Student: How does an antibody grip a helical surface where oily side chains lie among charged and polar ones? The target is a DUF4911 domain-containing protein from Desulfatibacillum, possibly just one domain of it, and the binder is an antibody Fv.

Target: MECNLHKYRVDPREIHFIRFIMEACDHVAVVSTIDVKSGLISLSVPPDREEEAEEIMNSLGRSMFLDKLEDREQTP

Starting binder: VH: EVQLQQSGPELVKPGASVKISCKASGYTSTSYFTNWVKQSHGKSLEWIGNIFPELGFSSYNQKFKGKATLTVDKSSTTAYMELRSLTSEDSAVYYCTRLESPHMALFYWGQGTTLTVSS VL: DIVMTQSHKFMSTSVGDRVSITCKASQDVSDYFAWYQQKPGQSPKLLIYSASTRQTGVPDRFTGSGSGTDFTFTISSVQAEDLAVYYCQQLEELPFTFGGGTKLEIK

Backbone model:
Amino acid sequence: MECNLHKYRVDPREIHFIRFIMEACDHVAVVSTIDVKSGLISLSVPPDREEEAEEIMNSLGRSMFLDKLEDREQTP
Amino acid sequence: EVQLQQSGPELVKPGASVKISCKASGYTSTSYFTNWVKQSHGKSLEWIGNIFPELGFSSYNQKFKGKATLTVDKSSTTAYMELRSLTSEDSAVYYCTRLESPHMALFYWGQGTTLTVSS
Amino acid sequence: DIVMTQSHKFMSTSVGDRVSITCKASQDVSDYFAWYQQKPGQSPKLLIYSASTRQTGVPDRFTGSGSGTDFTFTISSVQAEDLAVYYCQQLEELPFTFGGGTKLEIK
Repeated sequence: MECNLHKYRVDPREIHFIRFIMEACDHVAVVSTIDVKSGLISLSVPPDREEEAEEIMNSLGRSMFLDKLEDREQTP
Repeated sequence: EVQLQQSGPELVKPGASVKISCKASGYTSTSYFTNWVKQSHGKSLEWIGNIFPELGFSSYNQKFKGKATLTVDKSSTTAYMELRSLTSEDSAVYYCTRLESPHMALFYWGQGTTLTVSS
Repeated sequence: DIVMTQSHKFMSTSVGDRVSITCKASQDVSDYFAWYQQKPGQSPKLLIYSASTRQTGVPDRFTGSGSGTDFTFTISSVQAEDLAVYYCQQLEELPFTFGGGTKLEIK
């Protein structure tokens, strides 16, 4: 229920692939697109899935542009 | 230029299990999923499920949960699909195929593995 | 599940003709949509991805158009080697689903 939000800037072409991966990896995160043109997205991650979500994003970052944005606190 | 080579045809009896392999060759620098597709004679294509080889996560079409199990051997670049409790309805051609970022499509296809379940 | 409907199971045409195959999605799939060709005895082959982008090596007589729920695949001048079954597929959400296929027969 209570999820943490993590913002990223990504290649806009990768947004749906990232969404697909989170679904295909047991719905580890819900991806929301904040701005499609600039590639700004947020991941809503349950607290007990944070390590898994980070592993996935790190794995993706080896093959695509991913930039985690630091000004994120959990937004109610 | 990824190439997918599947194991050969299988003739099996009802109730048995079979494990189909899909070995990838060629290099890619992109993230990918290995997908599996069933094609029964005279019927359309059915997506069975996929697996993320880097981390081993898999997802399944609900229709195939309990029937199919997807695994990978990362060291050999080989994906596997096990089909259990076989019946004549499982007789089909099975394809492994690859979805690669950033585009949502099945870009590379194996040659297919024909499974015949016969008493 | 998103149902993909190809309304024509068979289409008959002649070399040189223009032919169009349609596919409808039961809900909006944006452009997460592909067309495949399967010739007799062969594996499916990707022709069009992202609704309208030709895969490398696909002749320019093959085009795709549409977005959302209504998609069209067109061969501008049919060749004898285009005898195949053509499948549409949505990749918006799991499970990925295919249309029933349209068999193109060449006179």

Tutor: It has to cover the oily groups without burying charges that lack partners. The structures and binding effects here are all predictions and may be mistaken. Residues are numbered sequentially along each chain, and each mutant is compared with the baseline, the best design so far.

Student: Does heavy-chain L99V with light-chain E92Q/L94R leave affinity intact?

Tutor: No, predicted affinity drops sharply, and no reliable pose emerges. In the baseline, both leucines touch target Phe20, while the backbone of light-chain Glu92 hydrogen-bonds to target His16. Shortening one leucine and charging the other may spoil the cover over Phe20.

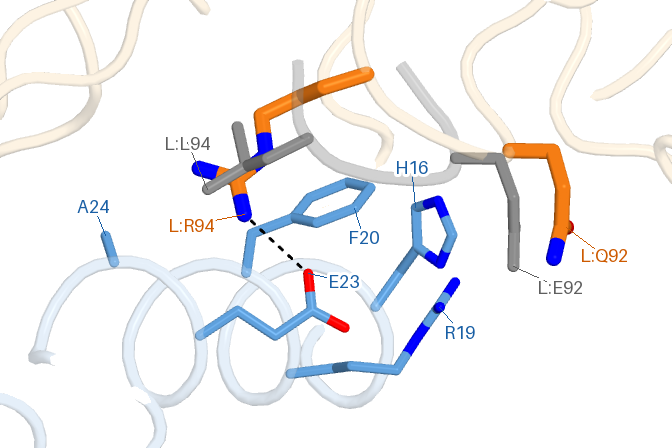
Light-chain L94R/E92Q near target His16, Arg19 and Phe20, with old side chains gray, new ones orange and target residues blue. Throughout, dashed lines are the polar contacts of just the one model drawn; the discussion ignores those that don't recur across predictions.

Student: What is the expected outcome of heavy-chain T30V/S101V/P102I?

Tutor: Probably much weaker binding. Heavy-chain Thr30 only grazes target Ser63, but Ser101 lies against target Phe17, and Pro102 against target Arg13 and Glu14. The mutant has no dependable pose, so the cause is unclear.

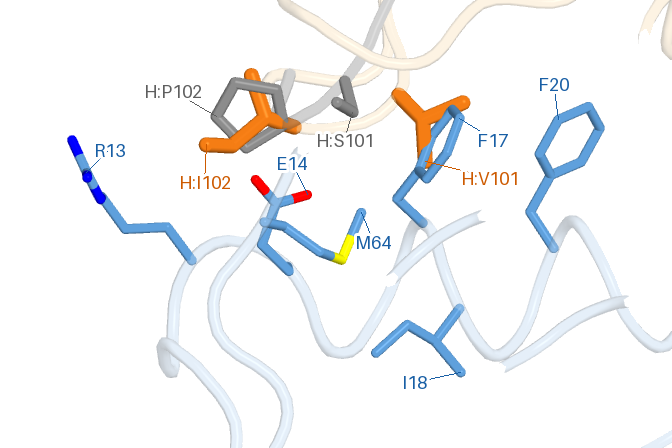
Heavy-chain S101V/P102I laid onto the baseline pose, near target Arg13, Glu14 and Phe17.

Student: Does heavy-chain E54Q/F57S/P102Y make a weaker binder?

Tutor: No, a stronger one by prediction, and all three substitutions enter the baseline. Gln54 keeps the hydrogen bond to target Ser59, and Tyr102 still meets target Arg13 and Glu14. Ser57 gives up target Glu52 and Ile56, resting on Ala24 and Cys25. Some neighboring contacts fade, but heavy-chain Phe52 now reaches target Phe17, Ile21 and Leu60. That hydrophobic packing may explain the gain, though no single substitution can be credited.

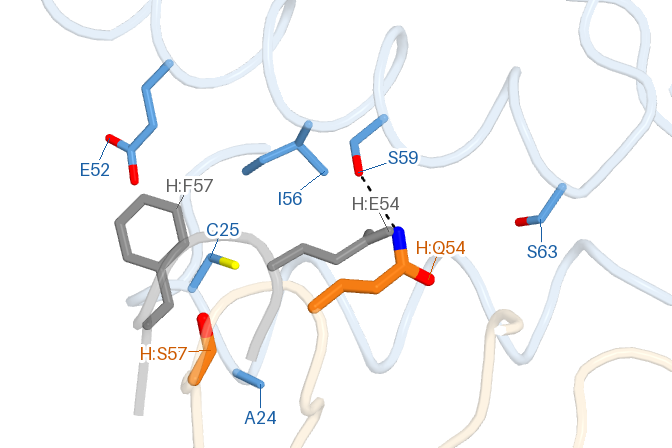
Heavy-chain F57S/E54Q near target Ala24, Cys25, Ile56 and Ser59.

Student: Where does heavy-chain F52V/Q54R/S101E stand against this baseline?

Tutor: Far behind in predicted binding, without a credible pose. Valine probably cannot span the patch that heavy-chain Phe52 covers. Ser101 hydrogen-bonds to target Glu14 in the baseline, so glutamate there could be repelled, and arginine may disturb the bond from Gln54 to target Ser59.

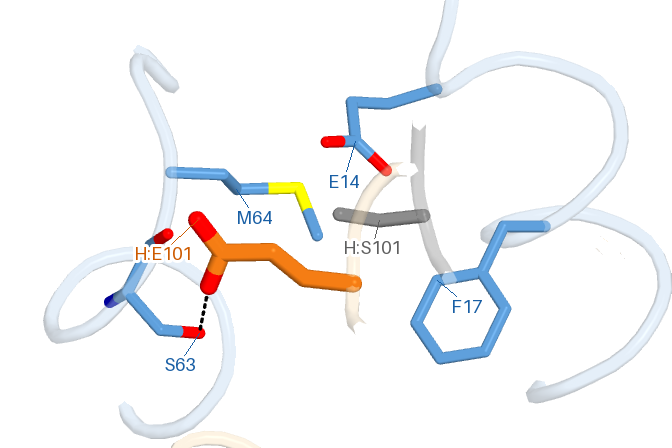
Heavy-chain S101E near target Glu14, Phe17 and Ser63.

Student: Is affinity preserved with heavy-chain Y32S/L55Y/L99I?

Tutor: No, it is predicted to fall. Tyr55 adds target Glu55 to its Ile56 contact, and Ile99 adds target Phe20, while Ser32 loses a faint touch on target Phe17. However, heavy-chain Phe33 and Phe52 both leave Phe17, and Phe52 also leaves target Ile21. Those aromatic contacts may be worth more than the additions.

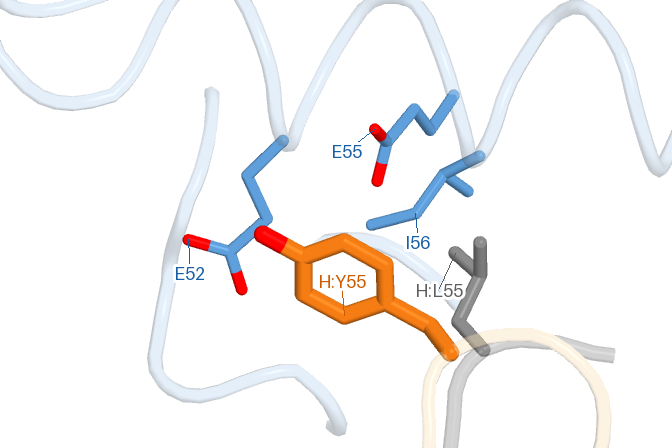
Heavy-chain L55Y near target Glu52, Glu55 and Ile56, with the old binder laid onto the new pose.

Student: What should we expect from heavy-chain Y32F/F33L/S101R?

Tutor: Probably diminished binding. Arg101 forms a salt bridge with target Glu14 and a hydrogen bond to target Ser63, and Phe32 makes no lasting contact. But Leu33 holds only target Ile21, where the ring also covered Phe17 and Phe20, and heavy-chain Gln54 loses its hydrogen bond. The missing ring plausibly outweighs the new charge pair.

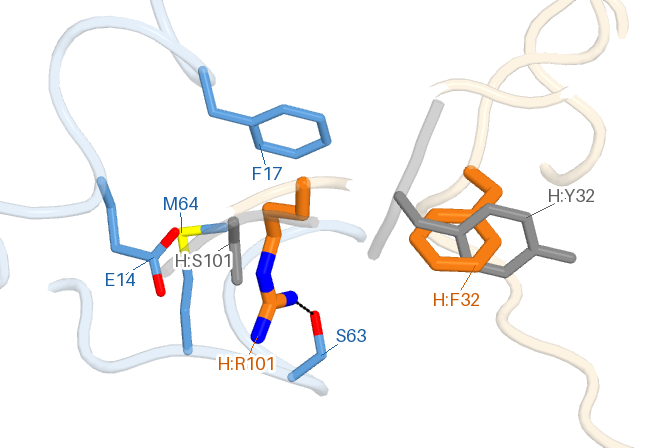
Heavy-chain S101R/Y32F near target Glu14, Phe17, Ser63 and Met64.

Student: Does heavy-chain Q54T/E100I/S101Y weaken binding?

Tutor: Yes, greatly, according to the prediction, which finds no trustworthy pose. Heavy-chain Glu100 hardly meets the target, but Gln54 and Ser101 hydrogen-bond to target Ser59 and Glu14. Threonine may be too short and tyrosine poorly shaped to keep those bonds.

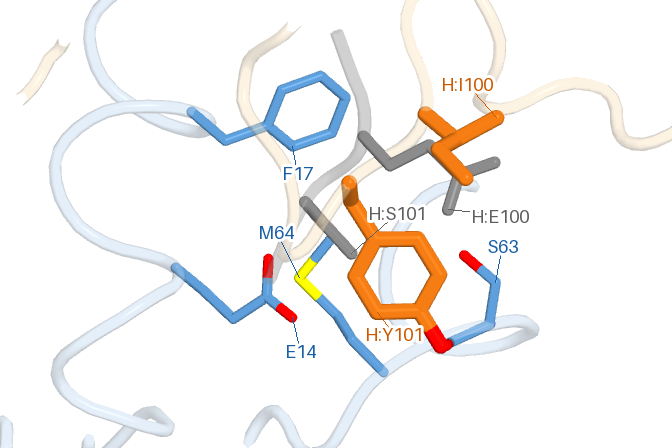
Heavy-chain S101Y/E100I near target Glu14, Phe17 and Ser63.

Student: How does heavy-chain S57Y with light-chain L91V compare with the baseline?

Tutor: It falls behind in modelled binding. Tyr57 keeps target Ala24 and Cys25, adds Ile56 and hydrogen-bonds to Glu52. Light-chain Val91 merely brushes target His16 and Phe20, as leucine does. The contacts do not explain the loss, a reminder that touching more need not mean binding better.

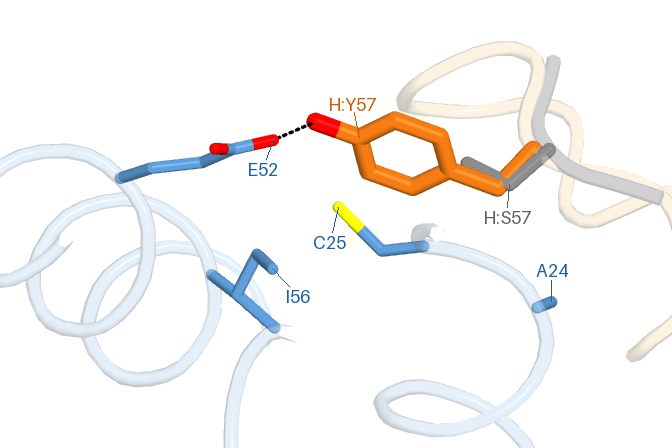
Heavy-chain S57Y near target Ala24, Cys25, Glu52 and Ile56.

Student: Does affinity survive heavy-chain L55F with light-chain L94F?

Tutor: It is actually predicted to increase, so both substitutions are carried forward. Heavy-chain Phe55 extends from target Ile56 to Ile21 and Ser59. Light-chain Phe94 keeps target Phe20 and adds Glu23, and heavy-chain Leu99 regains Phe20. The broader rings seem to cover the hydrophobic face more fully. The earlier Tyr55 reached toward target Glu55 instead, perhaps because its hydroxyl prefers polar surroundings.

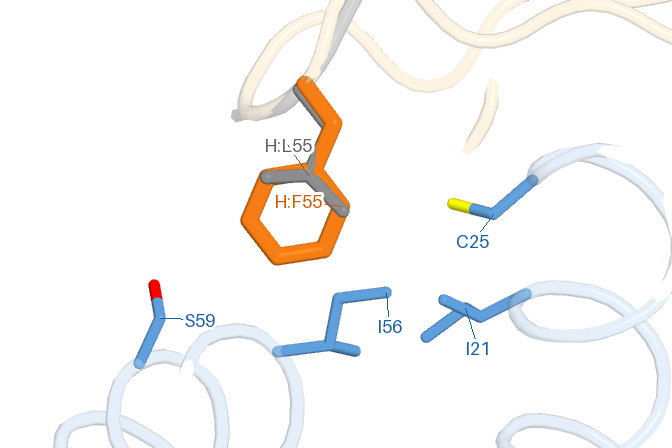
Heavy-chain L55F near target Ile21, Ile56 and Ser59.

Student: What is the likely result of heavy-chain F33H/S58Y/L99I?

Tutor: Probably a large loss of binding, with no settled pose. Heavy-chain Phe33 lies against target Phe17, Phe20 and Ile21, an oily setting that may reject the more polar histidine. Isoleucine could also alter the fit of Leu99 against Phe20, while Ser58 only skims target Ala24.

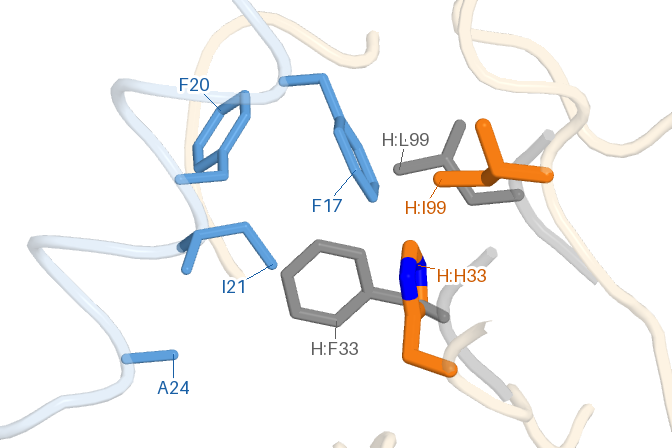
Heavy-chain F33H/L99I near target Phe17, Phe20 and Ile21.

Student: Is heavy-chain S58T/F107G a weaker binder?

Tutor: No, predicted binding is about unchanged, and the baseline stays. Thr58 skims target Ala24 just as serine does, and neither residue at heavy-chain position 107 steadily touches the target. Both positions seem peripheral to the interface.

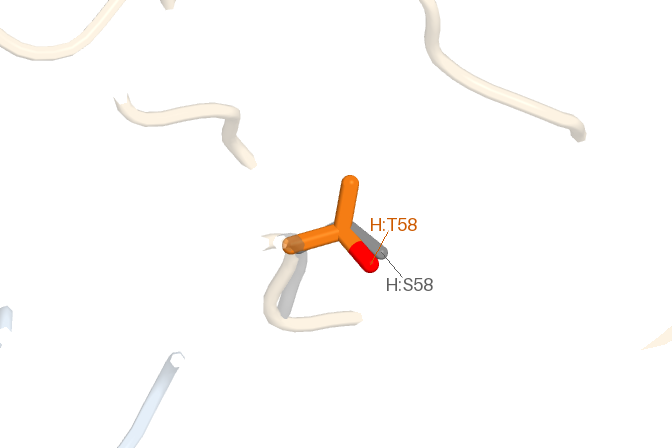
Heavy-chain S58T, with no target residue close enough to be drawn.

Student: Where does heavy-chain M104V with light-chain Y32S/E92V stand?

Tutor: Roughly level in the prediction, so it is not adopted. Heavy-chain Val104 keeps target His16 and Phe20 but loses Phe17. Light-chain Ser32 scarcely reaches His16, which tyrosine rests against. Light-chain Val92 trades a salt bridge with target Arg19 and a backbone bond to His16 for a backbone bond to Arg19. This edge appears forgiving, perhaps because water competes for exposed polar contacts.

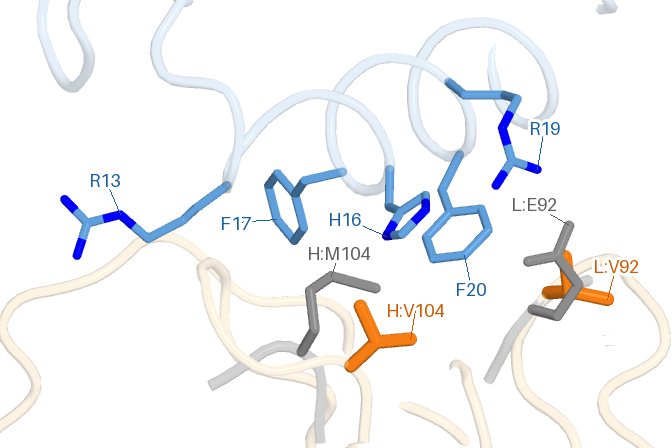
Heavy-chain M104V and light-chain E92V near target His16, Phe17, Arg19 and Phe20.

Student: Does heavy-chain S57F with light-chain Y32F/L91K keep affinity intact?

Tutor: No, computed affinity drops steeply. Heavy-chain Phe57 adds target Ile56, and both light-chain positions keep their contacts with target His16. Yet heavy-chain Phe55 loses target Ile21, and Leu99 loses target Phe20. The extra ring may crowd its neighbor, or lysine may sit badly so near the hydrophobic patch.

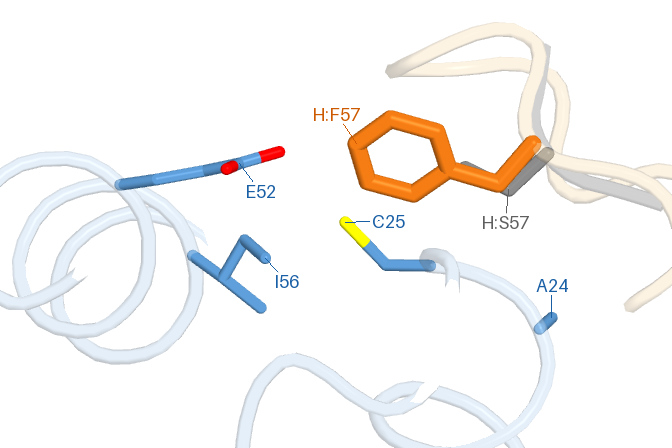
Heavy-chain S57F near target Ala24, Cys25 and Ile56.

Student: What outcome is expected for heavy-chain S57D/S58D/S59T?

Tutor: Probably greatly diminished binding. Asp57 keeps target Cys25 but loses Ala24, and Asp58 and Thr59 remain marginal. Meanwhile heavy-chain Phe52 leaves target Phe17 and Leu60, and Phe55 leaves target Ile21. Added negative charge near the acidic target Glu23 and Glu52 may push this loop away.

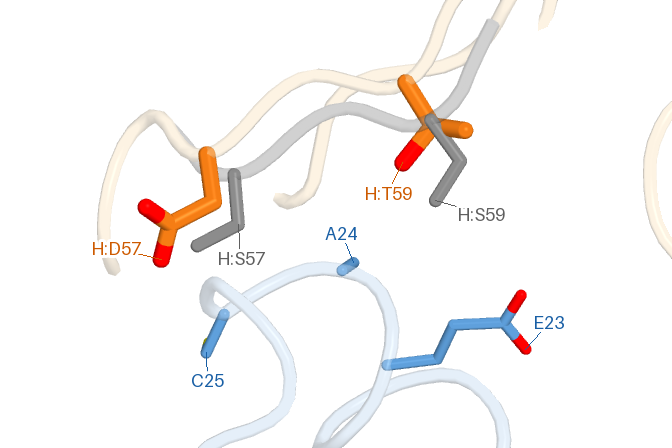
Heavy-chain S57D/S59T near target Glu23, Ala24 and Cys25.

Student: Does heavy-chain F52K/E100L with light-chain F96K bind more weakly?

Tutor: Yes, far more weakly by prediction, and no convincing pose is found. Heavy-chain Phe52 covers target Phe17, Ile21 and Leu60, and light-chain Phe96 meets target Phe20. Lysines there would likely bury charge against hydrocarbon. Heavy-chain Glu100 has little contact to lose.

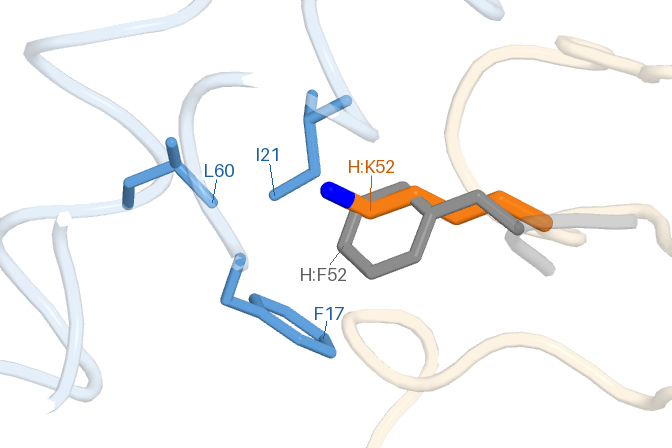
Heavy-chain F52K laid onto the baseline pose, near target Phe17, Ile21 and Leu60.

Student: How does heavy-chain S31R/S101P with light-chain L91G rank against the baseline?

Tutor: Far behind in expected binding. Heavy-chain Arg31 gains a salt bridge with target Glu14 but gives up the hydrogen bond to target Ser63. Pro101 loses its bond to Glu14, though heavy-chain Tyr102 forms one, and light-chain Gly91 loses the backbone bond to target His16. Heavy-chain Phe52 also leaves target Leu60, and Leu99 leaves target Phe20. Proline and glycine may reshape the loops that support this packing.

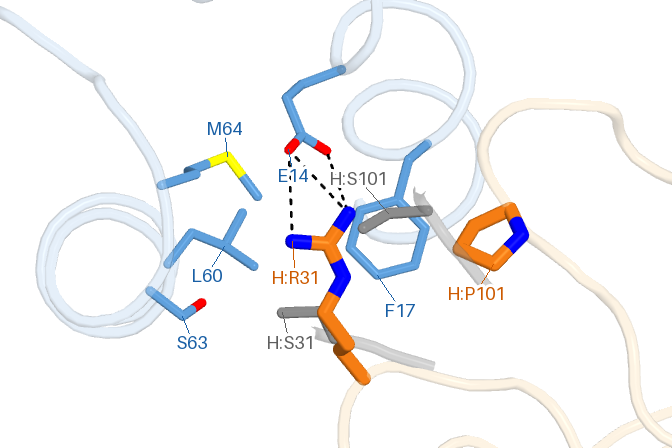
Heavy-chain S31R/S101P near target Glu14, Phe17 and Ser63.

Student: Is affinity maintained with heavy-chain F52R and light-chain Y32W/F96W?

Tutor: No, predicted affinity falls a long way, and the pose is unresolved. Arginine replaces the ring that covers target Phe17, Ile21 and Leu60, probably a poor home for charge. The tryptophans may also be too bulky where light-chain Tyr32 meets target His16 and Phe96 meets target Phe20.

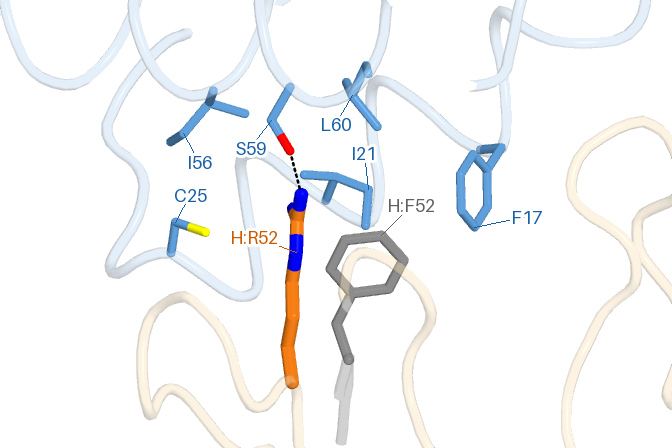
Heavy-chain F52R near target Phe17, Ile21 and Leu60.

Student: What is the expected outcome of heavy-chain S31L/S101R with light-chain Y32S?

Tutor: Probably improved binding, and all three substitutions are kept. Heavy-chain Leu31 loses a hydrogen bond but lies against target Phe17 and Ser63. Arg101 stays on Phe17, forms a salt bridge with target Glu14 and bonds to the Ser63 backbone. Light-chain Ser32 now hydrogen-bonds to target His16, although heavy-chain Met104 loses Phe17. The earlier Arg101 mutant lacked heavy-chain Phe33, so arginine may pay off only with that ring in place, though its contribution is not isolated.

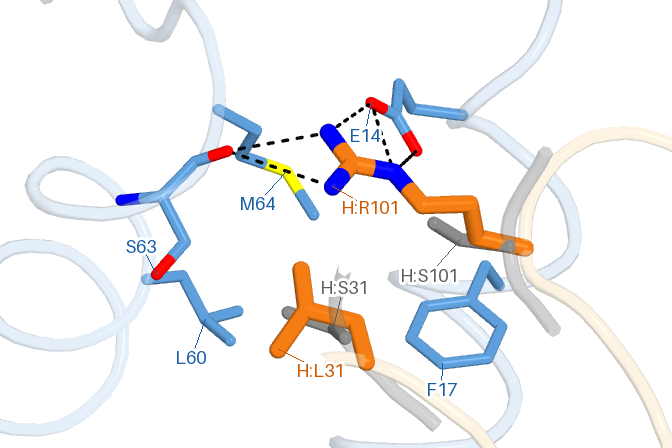
Heavy-chain S101R/S31L near target Glu14, Phe17 and Ser63.

Student: Which design is best overall?

Tutor: That one, carrying heavy-chain S31L/E54Q/L55F/F57S/S101R/P102Y and light-chain Y32S/L94F. It is predicted to bind far better than the start, with moderate confidence in the modelled interface.

Final binder: VH: EVQLQQSGPELVKPGASVKISCKASGYTSTLYFTNWVKQSHGKSLEWIGNIFPQFGSSSYNQKFKGKATLTVDKSSTTAYMELRSLTSEDSAVYYCTRLERYHMALFYWGQGTTLTVSS VL: DIVMTQSHKFMSTSVGDRVSITCKASQDVSDSFAWYQQKPGQSPKLLIYSASTRQTGVPDRFTGSGSGTDFTFTISSVQAEDLAVYYCQQLEEFPFTFGGGTKLEIK

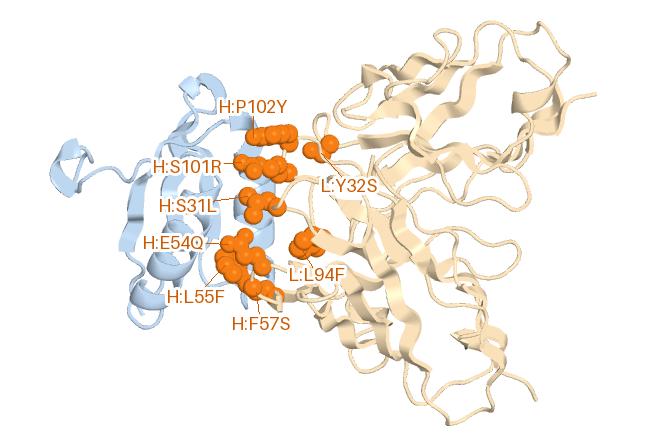
The whole final complex, with the target pale blue, the binder pale orange and side chains that differ from the start as orange spheres.

Student: So what does this target want from a binder?

Tutor: The predictions favor aromatic cover for its hydrophobic face. Heavy-chain Phe33, Phe52 and Phe55 share target Phe17, Phe20, Ile21, Ile56 and Leu60, while light-chain Phe94 and Phe96 and heavy-chain Leu99 close around Phe20. At the rim they favor matched polar partners: heavy-chain Arg101 for target Glu14, heavy-chain Gln54 for target Ser59, and light-chain Ser32 and Glu92 for target His16 and Arg19, although that light-chain edge tolerates change. Heavy-chain Leu31 and Tyr102 add packing alongside, and a small, neutral serine suits heavy-chain position 57.

They disfavor charged or smaller replacements for the central rings, acidic residues at heavy-chain positions 57 and 58, and replacing heavy-chain Leu99 or light-chain Leu91. Because the substitutions come in groups, each preference is an inference, but new rim contacts repeatedly fail to rescue predicted binding when the central packing slips.